The antibody Fv described here covered a largely helical surface of M-phase inducer phosphatase from Lophotrochozoa, rich in lysine and arginine and bordered by loops bearing aromatic and acidic side chains. All structures and changes in binding came from computation, and none was measured at the bench.

Target sequence, possibly a single domain: EQTNLIADFSKPYCLPLIERGKHSDLKAITHQTLVDVLRGGYSEVVGRYTIVDCRYPYEYEGGHIKGAINLYTKQAVINELMYNSNEYLSRERNKRSIIIFHCEFSSERGPKMNRYLRNRDREANGDNYPQLVYPEIYLLEHGYKEFFQHHRCHCTPASYVPMLDERY

Starting design, with heavy and light chains each numbered sequentially: VH: QVQLVQSGPEVKKPGTSMKISCKASGFIFADLYIQWVRQARGQRLEWIGWINPNDGKTNYAQKFQERVTITRDMSTSTAYMELSSLRSEDTAVYYCAALFPESTFIPYWGQGTLVTVSS VL: DIQMTQSPSSLSASVGDRVTITCRASQSTFADNNWYQQKPGRAPKLLIYADDTLKSGVPSRFSGSGSGTDFTLTISSLQPEDFATYYCQQDYDGRITFGQGTKLEIK

Predicted complex (target, then binder):
Amino acid sequence: EQTNLIADFSKPYCLPLIERGKHSDLKAITHQTLVDVLRGGYSEVVGRYTIVDCRYPYEYEGGHIKGAINLYTKQAVINELMYNSNEYLSRERNKRSIIIFHCEFSSERGPKMNRYLRNRDREANGDNYPQLVYPEIYLLEHGYKEFFQHHRCHCTPASYVPMLDERY
Amino acid sequence: QVQLVQSGPEVKKPGTSMKISCKASGFIFADLYIQWVRQARGQRLEWIGWINPNDGKTNYAQKFQERVTITRDMSTSTAYMELSSLRSEDTAVYYCAALFPESTFIPYWGQGTLVTVSS
Amino acid sequence: DIQMTQSPSSLSASVGDRVTITCRASQSTFADNNWYQQKPGRAPKLLIYADDTLKSGVPSRFSGSGSGTDFTLTISSLQPEDFATYYCQQDYDGRITFGQGTKLEIK
């Protein structure tokens, strides 16, 4: 039996993973682990990390994790992360490039985009299997709502607009 | 080049068992969920179950739960599907197929194995 | 488990026609809807995944749409090689379900 290797089978996941939740096919991290990443706690191994907020623009602009980018359509994810991938890859050869997806609760929109990026990456790299542009992808467990509840100082603005807000 | 190659056709009598092999080439076998799907002549595709070769975990469709056993041999990168207590309505083409863990679709299919159950 | 119901069960059409095949899931699951083409004596071939994403190498005359419980495969201008049986499929909670198929025949 193999340990939990990243998707190109080259090495183990570098961030602590939670036990299998609702999405057993995906690798999830806690809000505390993400804060540890933001504070440089993994800087010896992670050369580039990207937080992808899959919520609608009004949710993102109403408050999001500092440094997160807003990609809420399948085409936007591919245009940015596959066609513009150099912006999201570590410039240091020995350090990892990681992607962290989330949405409001990370129950539907975030998981869907996580899978979509992987599927398109596999297709684009079919001749070079098992190589991938992004072999190490994470889901932020419980999404922005829980992250905001614990870590307001890492959000900008420090507020939260739900998807079902009556103003939208 | 990645491919799935299945064992040859079988003719079986009612009440016996059959076992089909599916060899994966060009894959990292531990990376796959190996699916089994059957199709009787002129009928729909019918999912039987899968195995995760990495840990041997299986998931079976309820219809087959009592009669199917899916196994694997890591040293030969081969999955097996055994169906017991055969009846004439089990006559079908049986496919193995491969699905990656994050995928919900099946990009790779074996060539199919015809199993005929007749007295 | 979910059930997938396709319409129509069979269809006659001419080369050049626009064809629409629908697939209805018994409940909305947020699962991806995938489409396959199958010719007699052959394994199914993936055409569309994730509701509307064209598999690499599949002609652009094929398209997918829909969400929730209602999904559609469209062929904008039929070619002779498109006469086949078409299946929708979802994977919900690790369990795969196929529609009953739509047979597309030459008129």

In the starting model, the heavy chain lay against target Phe9, Arg118, Asn119, Arg122, Tyr129 and Pro130. The light chain met Lys74, Glu108, Lys112, Tyr116, Arg120 and Glu123. Each variant was built on the working design, the best found up to that point, and compared with it.

Heavy D55N, F100L and F105S together were predicted to make the Fv far inferior to the starting design. In CDR-H3, Phe100 had packed on target Arg122 and Tyr129, and Phe105 on Asn119, whereas Asp55 in CDR-H2 had no stable partner. The variant could not be placed reliably on the target. Losing the broad aromatic faces was a plausible cause, although the mutations were not separated.

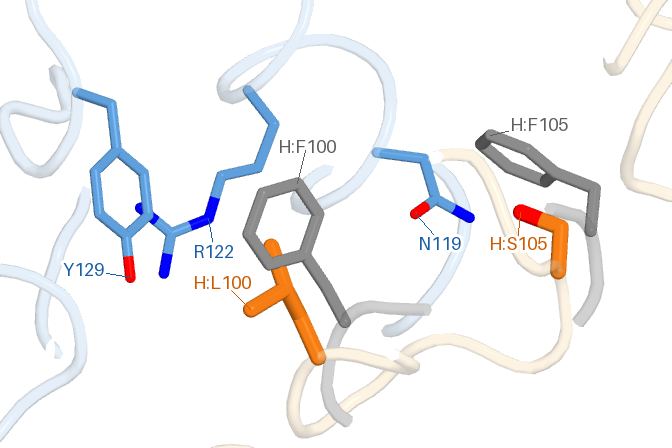
Heavy F100L and F105S are shown near target Asn119, Arg122 and Tyr129, with old side chains gray, new ones orange and target residues blue. In every panel, a dashed line is a polar contact in that particular model; the discussion ignores those that don't recur across predictions.

With heavy I28T and light D32S swapped in, the Fv became a much weaker binder in the model. Heavy Ile28 in CDR-H1 had rested against target Phe9, Tyr129 and Pro130, with a backbone hydrogen bond to Tyr129. Light Asp32 in CDR-L1 had formed a salt bridge with Lys112. Threonine offered less nonpolar surface and serine no charge, and either loss may explain why no dependable pose emerged.

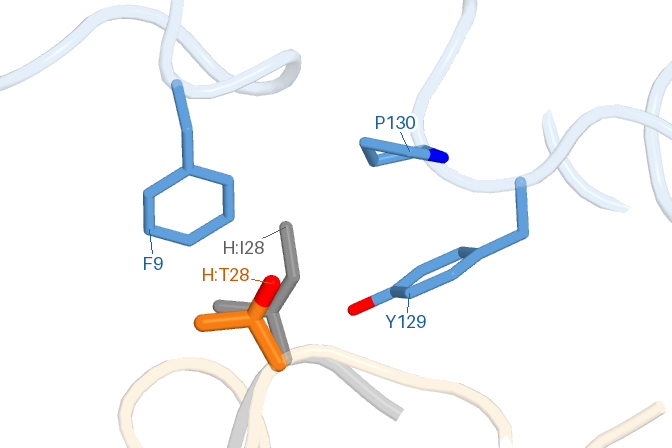
Heavy I28T is shown near target Phe9, Tyr129 and Pro130, with the variant laid onto the earlier design's pose.

The pair light F30E and T53F fell far below the working design in predicted binding. Phe30 had packed against target Glu108 and hydrogen-bonded through its backbone to Lys112. Thr53 in CDR-L2 had hydrogen-bonded to Tyr116 while touching both it and Arg120. The binding mode was again uncertain. Phenylalanine at position 53 removed a hydroxyl and added bulk, which may have mattered, but its effect could not be distinguished from that of the glutamate.

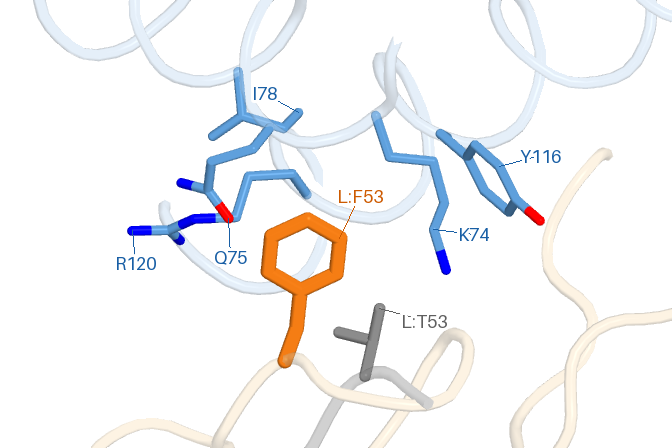
Light T53F is shown with target Lys74, Gln75, Ile78, Tyr116 and Arg120.

For binding the target, light A31D was predicted to be superior, and it was carried forward. Neither alanine nor aspartate at this CDR-L1 position engaged the target consistently, so the contacts did not explain the gain. A distant attraction to the basic surface was one possibility.

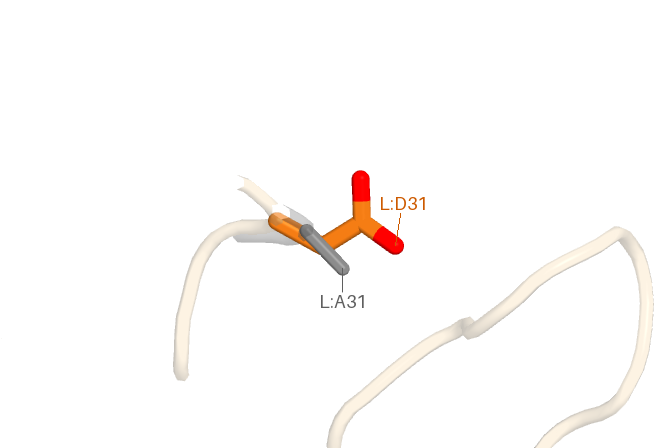
Light A31D is shown, with no target residue close enough to be drawn.

Introducing light A50Y and T53M gave a far weaker predicted binder. Ala50 in CDR-L2 had sat against target Tyr116 and made a backbone hydrogen bond to Lys74, while Thr53 had packed on and hydrogen-bonded to Tyr116. The model found no convincing placement for the variant, perhaps because the larger side chains crowded a closely fitted loop.

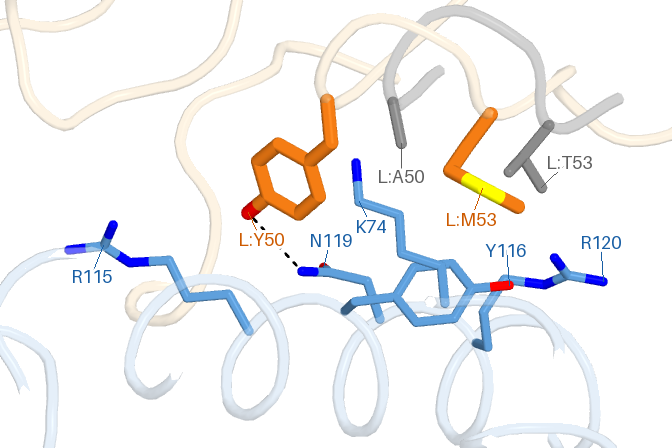
Light A50Y and T53M are shown with target Lys74, Arg115, Tyr116, Asn119 and Arg120.

The combination of heavy P101S and I106L underperformed the working design in the calculation. Pro101 in CDR-H3 had only grazed target Asp25, and serine kept no regular contact; position 106 had none with either side chain. Heavy Glu102 gained packing on Leu26 and light Asp51 a salt bridge with Lys112, so the contacts offered little reason for the decline. Removing proline may have loosened the loop.

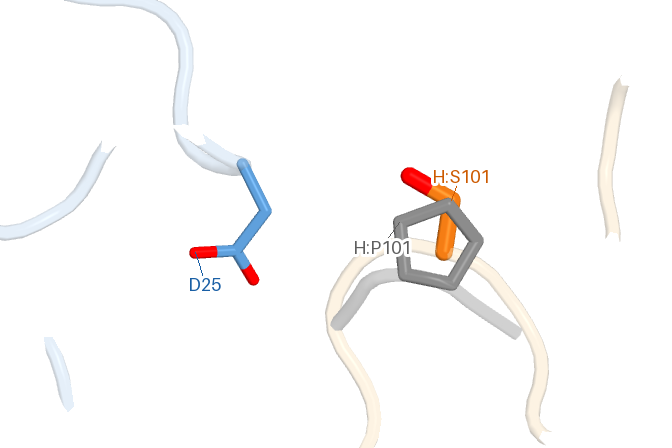
Heavy P101S is shown near target Asp25.

Heavy F100W with light F30D was expected to make the Fv superior, and both mutations entered the working design. Trp100 kept the packing on target Arg122 and exchanged contact with Tyr129 for a hydrogen bond to Asn119, which an indole can donate and a phenyl ring cannot. Heavy Val2 and Phe27 now packed on Tyr129, and the backbone of heavy Glu102 bonded to Asn119. Heavy Ile28 lost Pro130, and heavy Asp31 and Ser103 lost their hydrogen bonds to Tyr129 and Asn119, respectively. Light Asp30 lay near the like-charged Glu108, a normally unfavorable pairing that was tolerated here. Neither mutation could be credited alone.

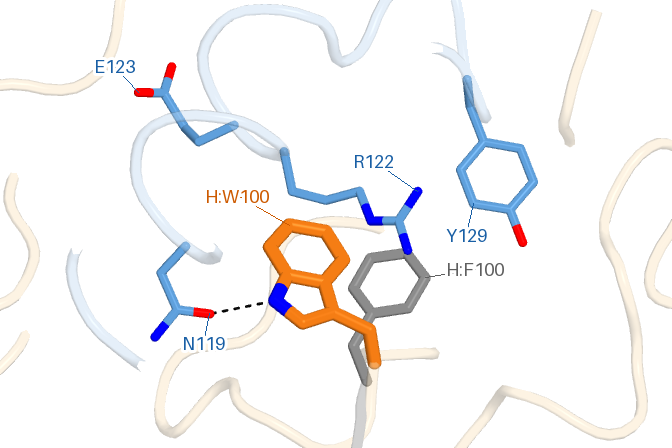
Heavy F100W is shown with target Asn119, Arg122, Glu123 and Tyr129.

With heavy W100F and S103D and light T53V in place, the Fv ended up a much weaker binder by prediction. Phe100 returned to target Tyr129 but could not keep the hydrogen bond to Asn119, and Asp103, like the serine, merely brushed that residue. Light Val53 still packed on Tyr116 but lost the hydrogen bond to it and the contact with Arg120. Heavy Ile28 and Asp31 recovered their earlier contacts, while those that heavy Val2, Phe27 and Glu102 had gained in the tryptophan design disappeared.

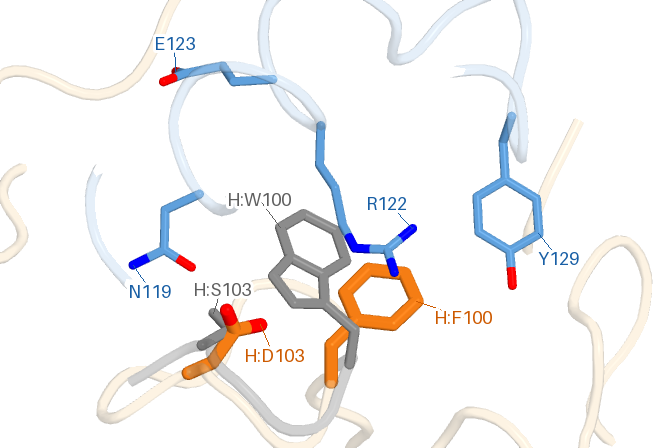
Heavy W100F and S103D are shown with target Asn119, Arg122, Glu123 and Tyr129.

Heavy W100F and S103D on their own also ranked far below the working design in modelled binding, so light T53V had not been needed for a large drop. Phe100 again packed on target Arg122 and Tyr129, and Asp103 now hydrogen-bonded to Asn119. This apparently did not offset the loss of the bonds to Asn119 from Trp100 and the heavy Glu102 backbone. Heavy Val2 also left Tyr129, and light Ser56 lost a hydrogen bond to Glu123.

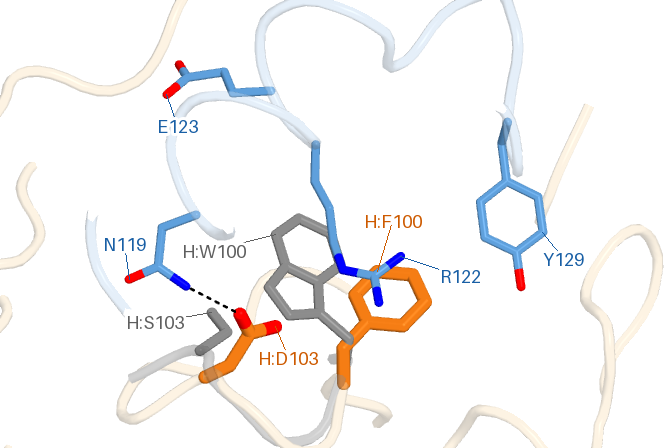
Heavy W100F and S103D are shown beside target Asn119, Arg122, Glu123 and Tyr129.

Heavy F27L and I28F with light D32Y left the Fv inferior in predicted binding. Leu27 lost the contact with target Tyr129, and Phe28 kept only Phe9, giving up both packing and the backbone hydrogen bond to Tyr129. Light Tyr32 traded the Lys112 salt bridge for a hydrogen bond to that residue's backbone and packing on Lys112 and Tyr116. Heavy Trp100 gained Tyr129 but lost its bond to Asn119. The new packing seemingly did not repay the polar interactions lost.

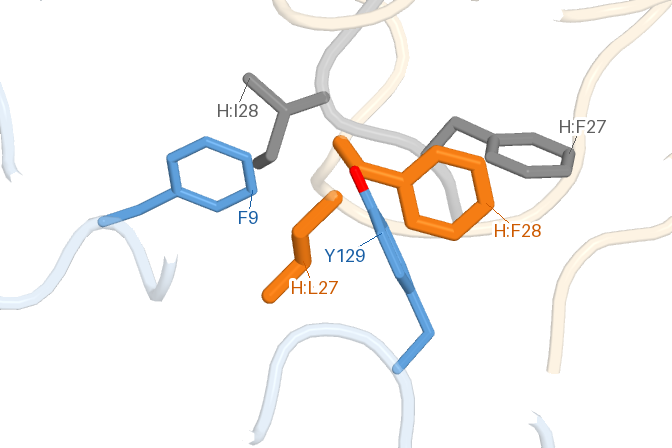
Heavy I28F and F27L are shown with target Phe9 and Tyr129.

Swapping in heavy G26S and I28V produced a far weaker binder in the model. Gly26 had lightly touched target Tyr129, and serine did not maintain this. The shorter Val28 still packed on Tyr129 but lost Phe9 and the backbone hydrogen bond. Heavy Phe27 shifted from Tyr129 to Pro130 and heavy Leu32 met Tyr129, suggesting that CDR-H1 had settled differently in response to either mutation.

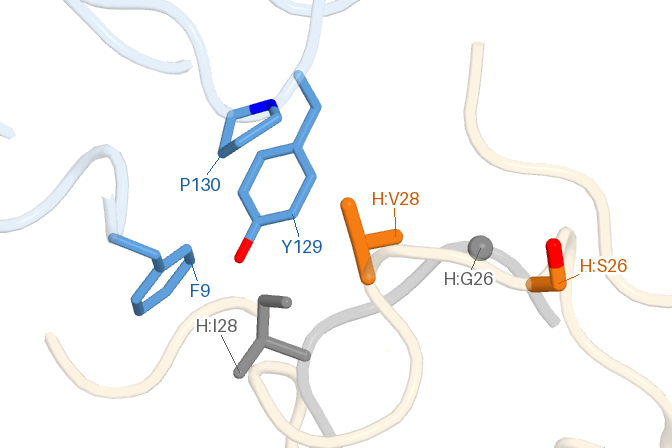
Heavy I28V and G26S are shown with target Phe9, Tyr129 and Pro130.

The set heavy L99K, W100F and S103D was computed to outperform the working design and replaced it. Phe100 packed on target Arg122 and Tyr129, and Asp103 hydrogen-bonded to Asn119. The contacts gained earlier by heavy Val2, Phe27 and Glu102 were lost, but heavy Ile28 regained Pro130, heavy Asp31 bonded to Tyr129, and Glu102 formed a salt bridge with Arg122. Because W100F and S103D alone had fared much worse on the same parent, L99K accounted for the difference. Neither leucine nor lysine at this CDR-H3 position held a target contact, so the effect was presumably indirect, perhaps through the positioning of the acidic loop.

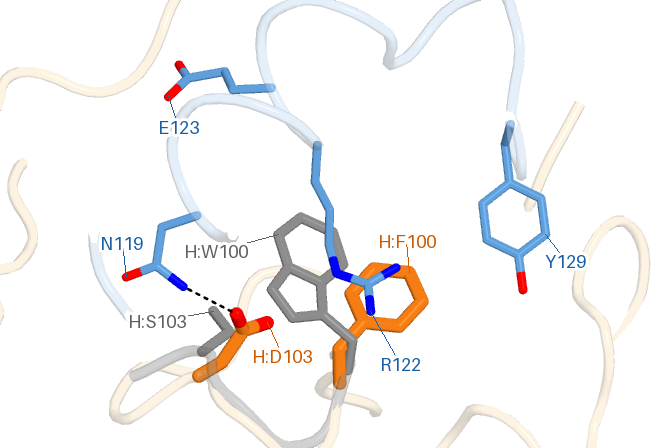
Heavy W100F and S103D are shown among target Asn119, Arg122, Glu123 and Tyr129.

Heavy P53A with light D31A was predicted to make the Fv superior, and both were retained. Heavy position 53 in CDR-H2 had no persistent target contact before or after. The restored light Ala31 just reached target Lys112, and heavy Ile28 lost its packing on Tyr129. These changes did not explain the gain, but the result indicated that the earlier aspartate was dispensable in this setting.

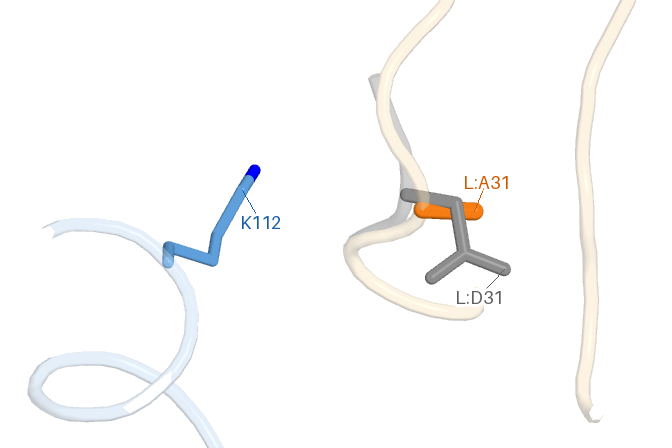
Light D31A is shown near target Lys112.

With heavy D55H and D103Y, the Fv ended up a weaker predicted binder. Position 55 remained without a stable partner. Tyr103 packed on target Asn119 and Arg122 in place of the aspartate's hydrogen bond to Asn119. Heavy Glu102 gained contact with Leu26 and a backbone bond to Asn119, and heavy Ile28 packed on Tyr129 again, but the salt bridge from Glu102 to Arg122 was lost. The ring may have displaced that charge pair, although D55H was not tested separately.

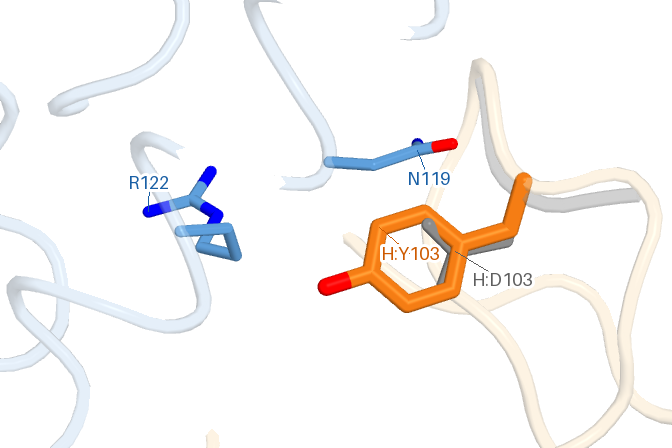
Heavy D103Y is shown with target Asn119 and Arg122.

The best design overall was therefore the variant produced by heavy P53A and light D31A. It differed from the start by heavy P53A, L99K and S103D and light F30D, had a confidently modelled interface, and was predicted to bind far better.

Final design: VH: QVQLVQSGPEVKKPGTSMKISCKASGFIFADLYIQWVRQARGQRLEWIGWINANDGKTNYAQKFQERVTITRDMSTSTAYMELSSLRSEDTAVYYCAAKFPEDTFIPYWGQGTLVTVSS VL: DIQMTQSPSSLSASVGDRVTITCRASQSTDADNNWYQQKPGRAPKLLIYADDTLKSGVPSRFSGSGSGTDFTLTISSLQPEDFATYYCQQDYDGRITFGQGTKLEIK

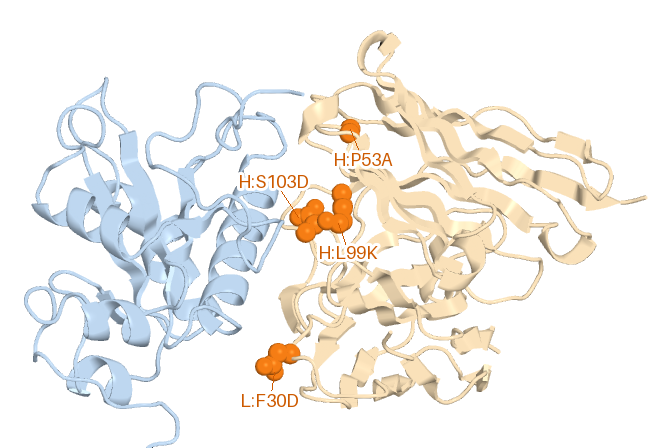
The whole final complex is shown with the target pale blue, the binder pale orange and side chains that differ from the start as orange spheres.

Taken together, the predictions favored carboxylates facing the target's basic residues: heavy Asp31 at Arg122, heavy Glu102 at Arg118 and Arg122, light Asp32 at Lys112 and light Asp52 at Lys74. They also favored isoleucine at heavy 28 beside Phe9 and Pro130, and an aromatic ring at heavy 100 against Arg122. Target Asn119 was served by packing from heavy Phe105 and a hydrogen bond from heavy Asp103, an aspartate that was favored only in the company of heavy Lys99. Small residues at light 50 and 53, the latter with a hydroxyl, suited Tyr116, while light Tyr49 and Ser56 held Glu123. The predictions argued against bulk beside Tyr116, replacing heavy Ile28 or Pro101, stripping the CDR-H3 aromatics, and trading salt bridges for packing, with the caveat that each of these was tested alongside other mutations.